# Fitting an antibody to a bacterial DUF4186 protein

The surface this antibody Fv covers on a bacterial DUF4186 domain-containing protein spans helices and loops, mixing aromatic rings with positively charged lysines and arginines. Every verdict on binding here is computed from predicted structures, and nothing is measured.

Target: MANTRDEQNGQDEQRWIAETLERLSHSKFRARFVLSDKDRAYARAKGKTVINRHAHEMLRDRVGAAEPKNDGKQTPWRGHPVFTAQHATATCCRGCIEKWHHIVQGRELSDEEVNRLADLVMAWIERDLTHHPVQ

Starting design: VH: QITLKESGPTLVKPTQTLTLTCTVSGFSEDFPDVNWIRQPPGKALEWLGVIIDEDIKFYNAAFMSRLTITKDNSKNQVVLTMNNMDPVDTATYYCARGSEDGVYGYLDYWGQGTLVTVSS VL: DIQMTQSPSSLSASVGDRVTITCKASQDISYLVAWYQQKPGKAPKLLIYDASTRHTGVPDRFSGSGYGTDFTFTISSLQPEDIATYFCQQYYMKTLTFGQGTKLEIK

In silico complex, binder last:
Amino acid sequence: MANTRDEQNGQDEQRWIAETLERLSHSKFRARFVLSDKDRAYARAKGKTVINRHAHEMLRDRVGAAEPKNDGKQTPWRGHPVFTAQHATATCCRGCIEKWHHIVQGRELSDEEVNRLADLVMAWIERDLTHHPVQ
Amino acid sequence: QITLKESGPTLVKPTQTLTLTCTVSGFSEDFPDVNWIRQPPGKALEWLGVIIDEDIKFYNAAFMSRLTITKDNSKNQVVLTMNNMDPVDTATYYCARGSEDGVYGYLDYWGQGTLVTVSS
Amino acid sequence: DIQMTQSPSSLSASVGDRVTITCKASQDISYLVAWYQQKPGKAPKLLIYDASTRHTGVPDRFSGSGYGTDFTFTISSLQPEDIATYFCQQYYMKTLTFGQGTKLEIK
Repeated sequence: MANTRDEQNGQDEQRWIAETLERLSHSKFRARFVLSDKDRAYARAKGKTVINRHAHEMLRDRVGAAEPKNDGKQTPWRGHPVFTAQHATATCCRGCIEKWHHIVQGRELSDEEVNRLADLVMAWIERDLTHHPVQ
Repeated sequence: QITLKESGPTLVKPTQTLTLTCTVSGFSEDFPDVNWIRQPPGKALEWLGVIIDEDIKFYNAAFMSRLTITKDNSKNQVVLTMNNMDPVDTATYYCARGSEDGVYGYLDYWGQGTLVTVSS
Repeated sequence: DIQMTQSPSSLSASVGDRVTITCKASQDISYLVAWYQQKPGKAPKLLIYDASTRHTGVPDRFSGSGYGTDFTFTISSLQPEDIATYFCQQYYMKTLTFGQGTKLEIK
């Protein structure tokens, strides 16, 4: 019972991620983002566990508040793999999160919402790394 | 090779509206993101804004109340409009393209610049 | 907005000299700095991006370094054609900002 519900939740999240990345691919703006060579090297050197922790921290600290300071202007284009991924996945500001992911502005993101958005960010990063292997 | 060219030079009177056109050619696939930058005589460069798509524009907050950037894909042109010009707006105005990577903000090709003089 | 404070504001050097120009950012901007050369009456020309990467066709004598807040631009052996004003620029945030410039003259 608990294992079946956990398996269904995992399948539902993976489906949501795949569908969301597909929707984003139809936006010329969102679809053109790629990691820089420097940010890919950083992601590979730190590993998935560290980058995932950074994704959760950055989402919570930068866009998680009910009214984040300088929302929409705080997320850099580059300098960390999560920053570029946030622009590519429309998780860079509360307006983008509301438009693309249907999470209303004006209240703090829940832990569950942060986890979902972080999983989307990580999926985008992992896909970019797979498409640009070390030569 | 990509080429950008600003219209002008232009003389405007205080309170009038400035309109500049950047004509872009030599791009291989997609029309590039176009930035507008100005340089008052003897002073630092000031970034005004960028147009990425008809719906995606970013403006310098210091100018956004009187600044509009639009794109005409049929003519390969980007148009800068700045209302309520003042003598302090006298500068050389440039259009410039970002790198082939898109929105990342360093400017690898510049137009030659056009002088805008605001005086009575 | 992120301020870029450039120094010195001007300098004179002889042909063959090593020239160093610095920029300090008002906050951590990672590696996201470009350097431009502007000759009198001409548009700026990109020399260095991502703090240390030379743009295509830029001579080896031009280089850049730095990370975080402190950035350096170097001409290893000054040539007569290097008379220009040099600017740094940050692109860490969407609003781009430029240093005040360094005017370089040949003695």

Binder residues carry the label VH or VL, and unlabelled residues are the target's. Numbering is sequential along each chain rather than following an antibody scheme. Each variant is made from and compared with the reference, the best design so far, and its changes carry forward only if it becomes the new reference.

## Loops around Phe29, Lys38 and Trp77

VH Ile52 rests on Phe29 and VL Ser30 grazes Gly79, while VL Tyr31 hydrogen-bonds to Ser36 and Asp39 and lies against Lys38 and Gly79. True or false: VH I52P + VL S30Y + VL Y31T strengthens binding?

Prediction: False; binding gets weaker. VH Pro52 keeps Phe29 and adds a backbone hydrogen bond to Arg32, and VL Tyr30 covers Gly79, but VL Thr31 hardly reaches Lys38. The lost tyrosine contacts may outweigh the gains.

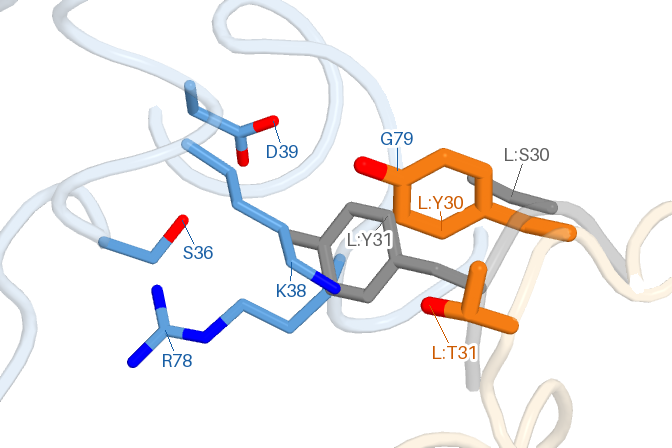
VL S30Y + VL Y31T near Ser36, Lys38, Asp39 and Gly79, with old side chains gray, new ones orange and target residues blue. Only one of the repeated predictions is pictured each time, with dashes for its possible hydrogen bonds; the text follows the consensus of the predictions, so the two can differ.

VH Ile56 contacts Phe29, VH Gly102 brushes Arg32, and VL Tyr92 sits on Pro76. Does VH I56D + VH G102K + VL Y92F make this binder stickier?

Prediction: No, far less sticky. The complex cannot be modelled reliably, so new contacts are unknown. A charge beside Phe29 or a lysine near Arg32 could each be unfavorable.

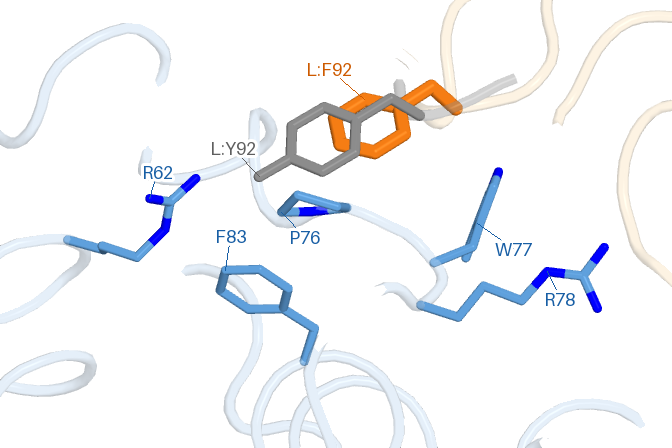
VL Y92F near Pro76, Trp77 and Phe83.

VH Gly102 and VL Ser52 only skim Arg32 and Lys38, respectively, while VL Tyr31 bonds to Ser36 and Asp39. Is VH G102Y + VL Y31Q + VL S52W expected to keep, gain or lose binding?

Prediction: Likely to lose a great deal. No dependable binding arrangement emerges. Crowding by the new rings and loss of VL Tyr31 are both plausible causes.

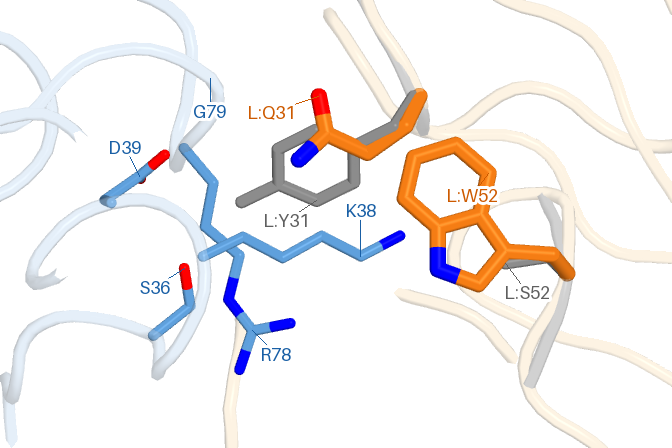
VL Y31Q + VL S52W laid onto the reference's pose, near Ser36, Lys38 and Asp39.

VH Phe58 leans on Trp77. Is VH F58V an upgrade?

Prediction: No, more of a sidegrade. The valine makes no lasting contact, VH Asp101 loses its salt bridge to Arg78, and VL Met93 leaves Pro76. These contacts appear dispensable here.

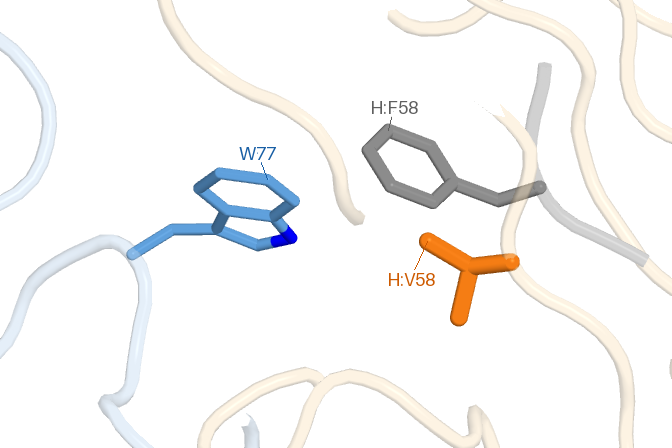
VH F58V beside Trp77.

VL Ser52 lies just within reach of Lys38. Would VL S52I be a stronger or a weaker candidate?

Prediction: Weaker, it seems. Isoleucine still only grazes Lys38, and VL Lys94 loses its hydrogen bond to the Gly72 backbone. A greasy side chain may suit this charged edge poorly.

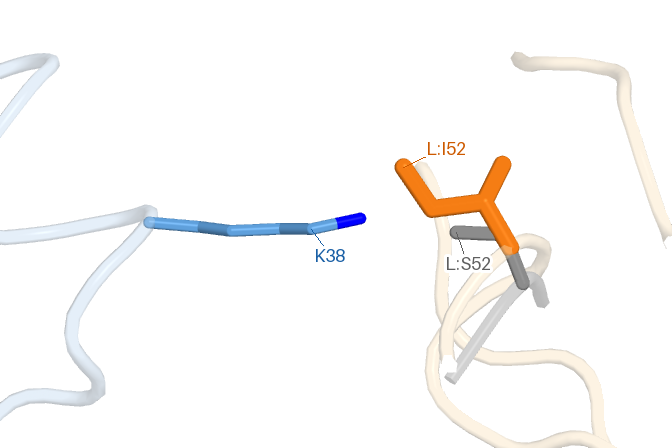
VL S52I beside Lys38.

VH Tyr104 touches Phe33, Trp77 and Arg78. VL Asp50 makes a backbone hydrogen bond to Lys38 and a salt bridge with Arg78, and VL Met93 meets Gln74 and Pro76. True or false: VH Y104F + VL D50F + VL M93V strengthens binding?

Prediction: False; binding weakens. VH Phe104 keeps only Trp77, VL Phe50 lies against Lys38 and Arg78, and VL Val93 skims Gln74 and Trp77. Arg78 loses its salt bridges to VL Asp50 and VH Asp101, a possible cost, though no change is isolated.

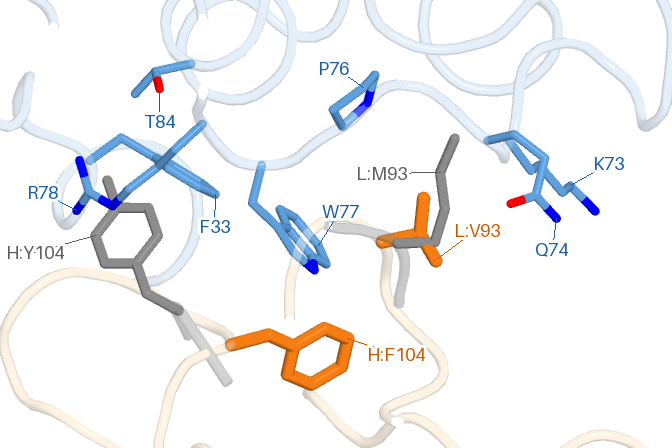
VH Y104F + VL M93V near Phe33, Gln74, Pro76 and Trp77.

VL Tyr31 spans Ser36, Lys38, Asp39 and Gly79. Does VL Y31M make this binder stickier?

Prediction: No, much less sticky. This change alone leaves the binder without a reliable placement. Methionine probably cannot replace a rigid ring tipped with a hydrogen-bonding hydroxyl.

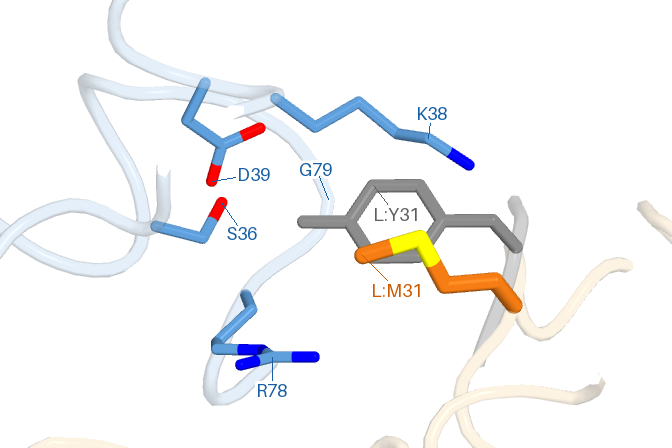
VL Y31M near Ser36, Lys38, Asp39 and Gly79.

## The VH loops and the Lys38 edge

VH Asp53 has no stable contact with the target. Is VH D53I expected to keep, gain or lose binding?

Prediction: Likely to gain binding, and this becomes the reference. Isoleucine nestles against Lys28, Phe29 and Arg32, and VH Glu54 gains a hydrogen bond to the Lys28 backbone. Despite the nearby positive charges, the ring and the long hydrocarbon stems of lysine and arginine seem to favor a nonpolar partner.

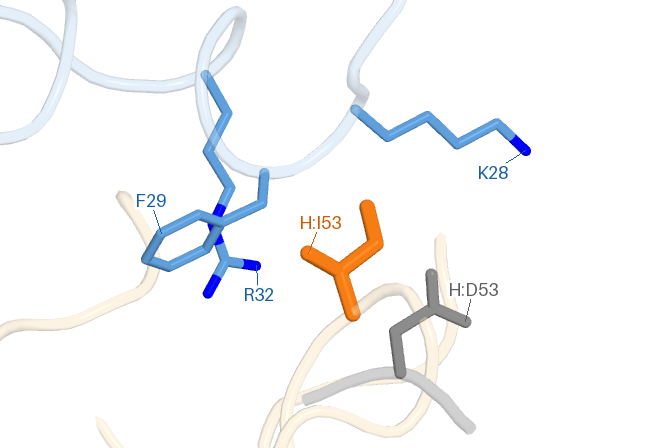
VH D53I near Lys28, Phe29 and Arg32.

In this reference, VH Asp30 has no steady partner, VH Asp101 brushes Arg32, Val34 and Arg78, and VL Ser52 hydrogen-bonds to Lys38. Is VH D30E + VH D101L + VL S52D an upgrade?

Prediction: Yes, an upgrade, and all three changes enter the reference. VH Glu30 stays unengaged, VH Leu101 contacts Val34 and Arg78 with a backbone hydrogen bond to the latter, and VL Asp52 forms a salt bridge with Lys38. The packing, the charge pairing or both may outweigh hydrogen bonds lost at VL Asp50 and VL Lys94.

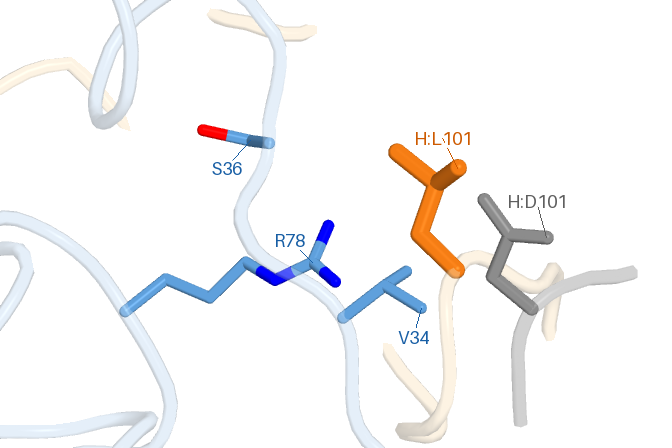
VH D101L near Val34, Ser36 and Arg78.

VH Ile52 sits against Phe29. Would VH I52L be a stronger or a weaker candidate?

Prediction: Neither; it seems equivalent. Leucine keeps the Phe29 contact while some others rearrange, suggesting that either nonpolar shape fits.

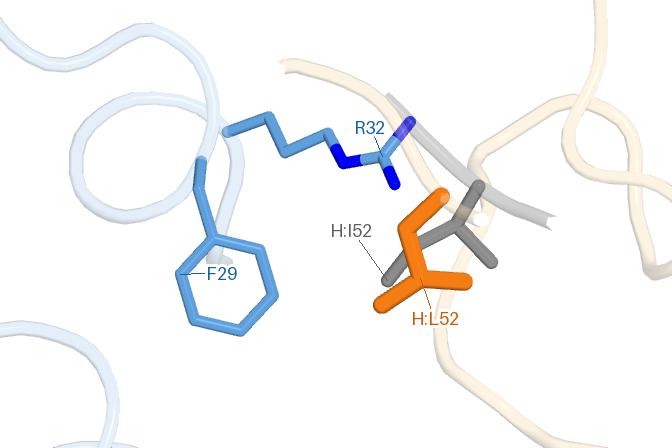
VH I52L near Phe29 and Arg32.

VH Tyr106 makes no persistent target contact. True or false: VH Y106V strengthens binding?

Prediction: False; binding is essentially unchanged. Valine also stays off the target, which probably explains the tolerance.

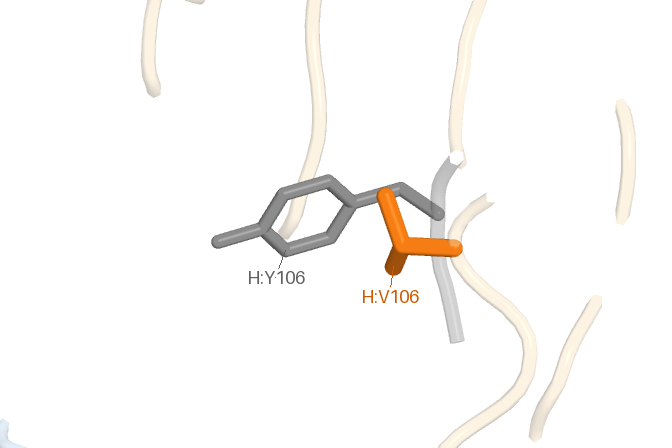
VH Y106V, with no target residue close enough to draw.

## The first VL loop

VL Leu32 rests on Arg78. Does VL L32V make this binder stickier?

Prediction: Yes, stickier, and it becomes the reference. Valine keeps Arg78, VL Tyr31 gains a hydrogen bond to the Gly79 backbone, and VH Tyr104 reaches Phe29 and Phe33, although VH Leu101 and VH Val103 lose contacts. The smaller side chain may let its neighbors settle closer.

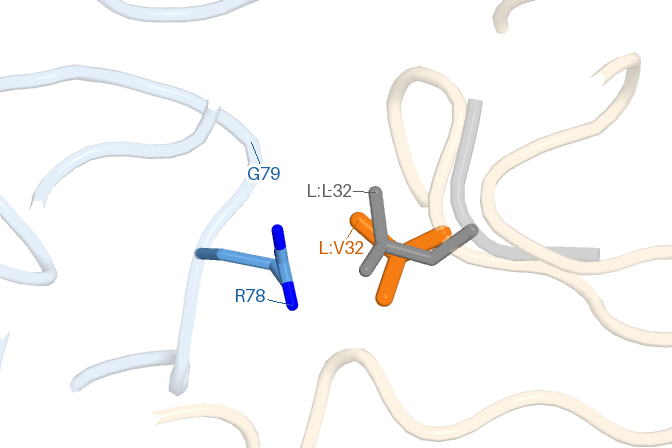
VL L32V near Arg78 and Gly79.

VL Tyr31 now hydrogen-bonds to Ser36, Asp39 and Gly79, and also presses against Lys38 and Arg78. Is VL Y31Q expected to keep, gain or lose binding?

Prediction: Likely to lose binding. Glutamine retains only the Lys38 contact, so polarity without the ring appears insufficient.

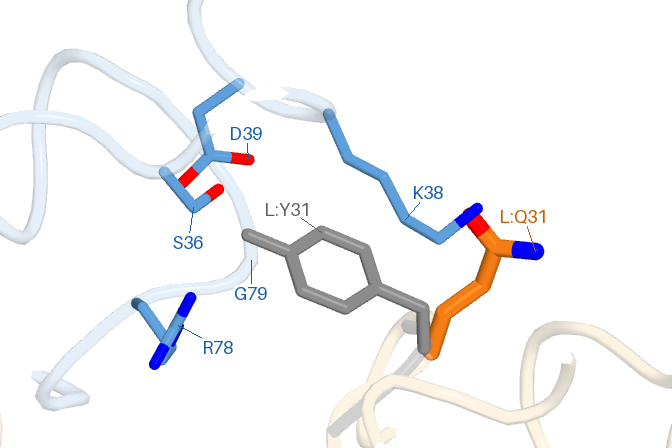
VL Y31Q near Ser36, Lys38, Asp39 and Gly79.

## The third VH loop

VH Asp108 has no regular partner on the target. Is VH D108A an upgrade?

Prediction: No, a sidegrade. Alanine finds no partner either, so this charge seems to matter little to the interface.

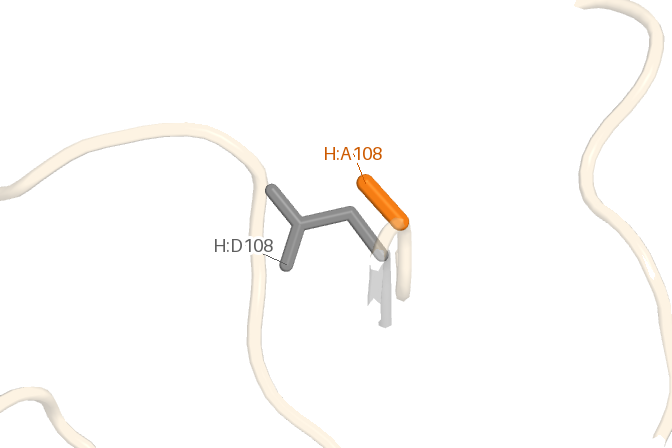
VH D108A, with no target residue near enough to show.

VH Tyr104 lies against Phe29, Arg32, Phe33 and Trp77 and hydrogen-bonds to Arg32. Would VH Y104I be a stronger or a weaker candidate?

Prediction: Neither; it looks equivalent. Isoleucine keeps only Trp77, but VH Val103 trades Arg78 for Phe29, Phe33 and Trp77, plausibly covering for the missing ring.

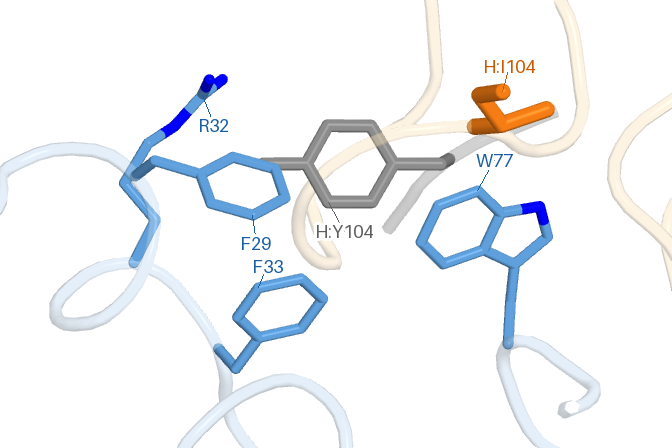
VH Y104I near Phe29, Arg32, Phe33 and Trp77.

VH Val103 contacts Arg78. True or false: VH V103L strengthens binding?

Prediction: False; binding stays about the same. Leucine keeps Arg78 and adds Phe33, while VH Tyr104 loses Phe29, so gain and loss may cancel.

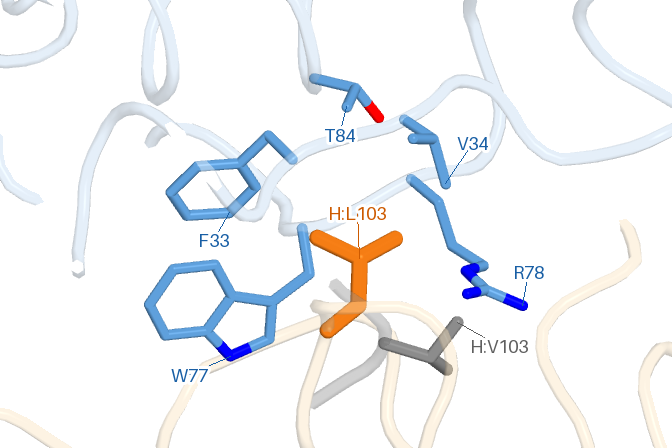
VH V103L near Phe33, Trp77 and Arg78.

## The whole interface

The best design carries VH D30E + VH D53I + VH D101L + VL L32V + VL S52D. It is predicted to bind far better than the start, with a confidently modelled interface.

Final design: VH: QITLKESGPTLVKPTQTLTLTCTVSGFSEEFPDVNWIRQPPGKALEWLGVIIIEDIKFYNAAFMSRLTITKDNSKNQVVLTMNNMDPVDTATYYCARGSELGVYGYLDYWGQGTLVTVSS VL: DIQMTQSPSSLSASVGDRVTITCKASQDISYVVAWYQQKPGKAPKLLIYDADTRHTGVPDRFSGSGYGTDFTFTISSLQPEDIATYFCQQYYMKTLTFGQGTKLEIK

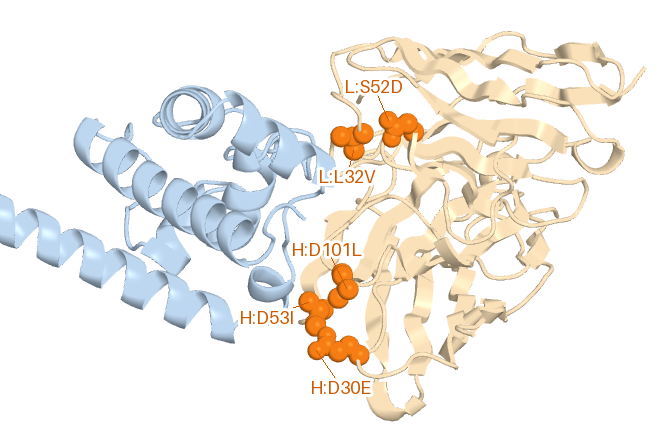
The final complex, with the target pale blue, the binder pale orange and side chains that differ from the start as orange spheres.

What does this target want from a binder?

The predictions most clearly favor tyrosine at VL 31, bridging Ser36 and Asp39 to the Gly79 loop. They also favor nonpolar isoleucine at VH 53 against Lys28, Phe29 and Arg32, and compact valine at VL 32 on Arg78. VH Ile52 and VH Ile56 complete the nonpolar cover over Phe29.

In the favored model, acidic side chains meet the positive charges: VH Glu30 pairs with Lys28, VH Asp33 with Arg32, VL Asp50 with Arg78, and VL Asp52 with Lys38. None of these pairings is tested alone, and neither is VH Leu101. VH 58, 103, 104, 106 and 108 each tolerate the single change tried.

The predictions argue against replacing VL Tyr31 or placing isoleucine at VL 52. Large side chains at VH 102 and a charge at VH 56 also deserve caution, though that evidence comes only from combined changes.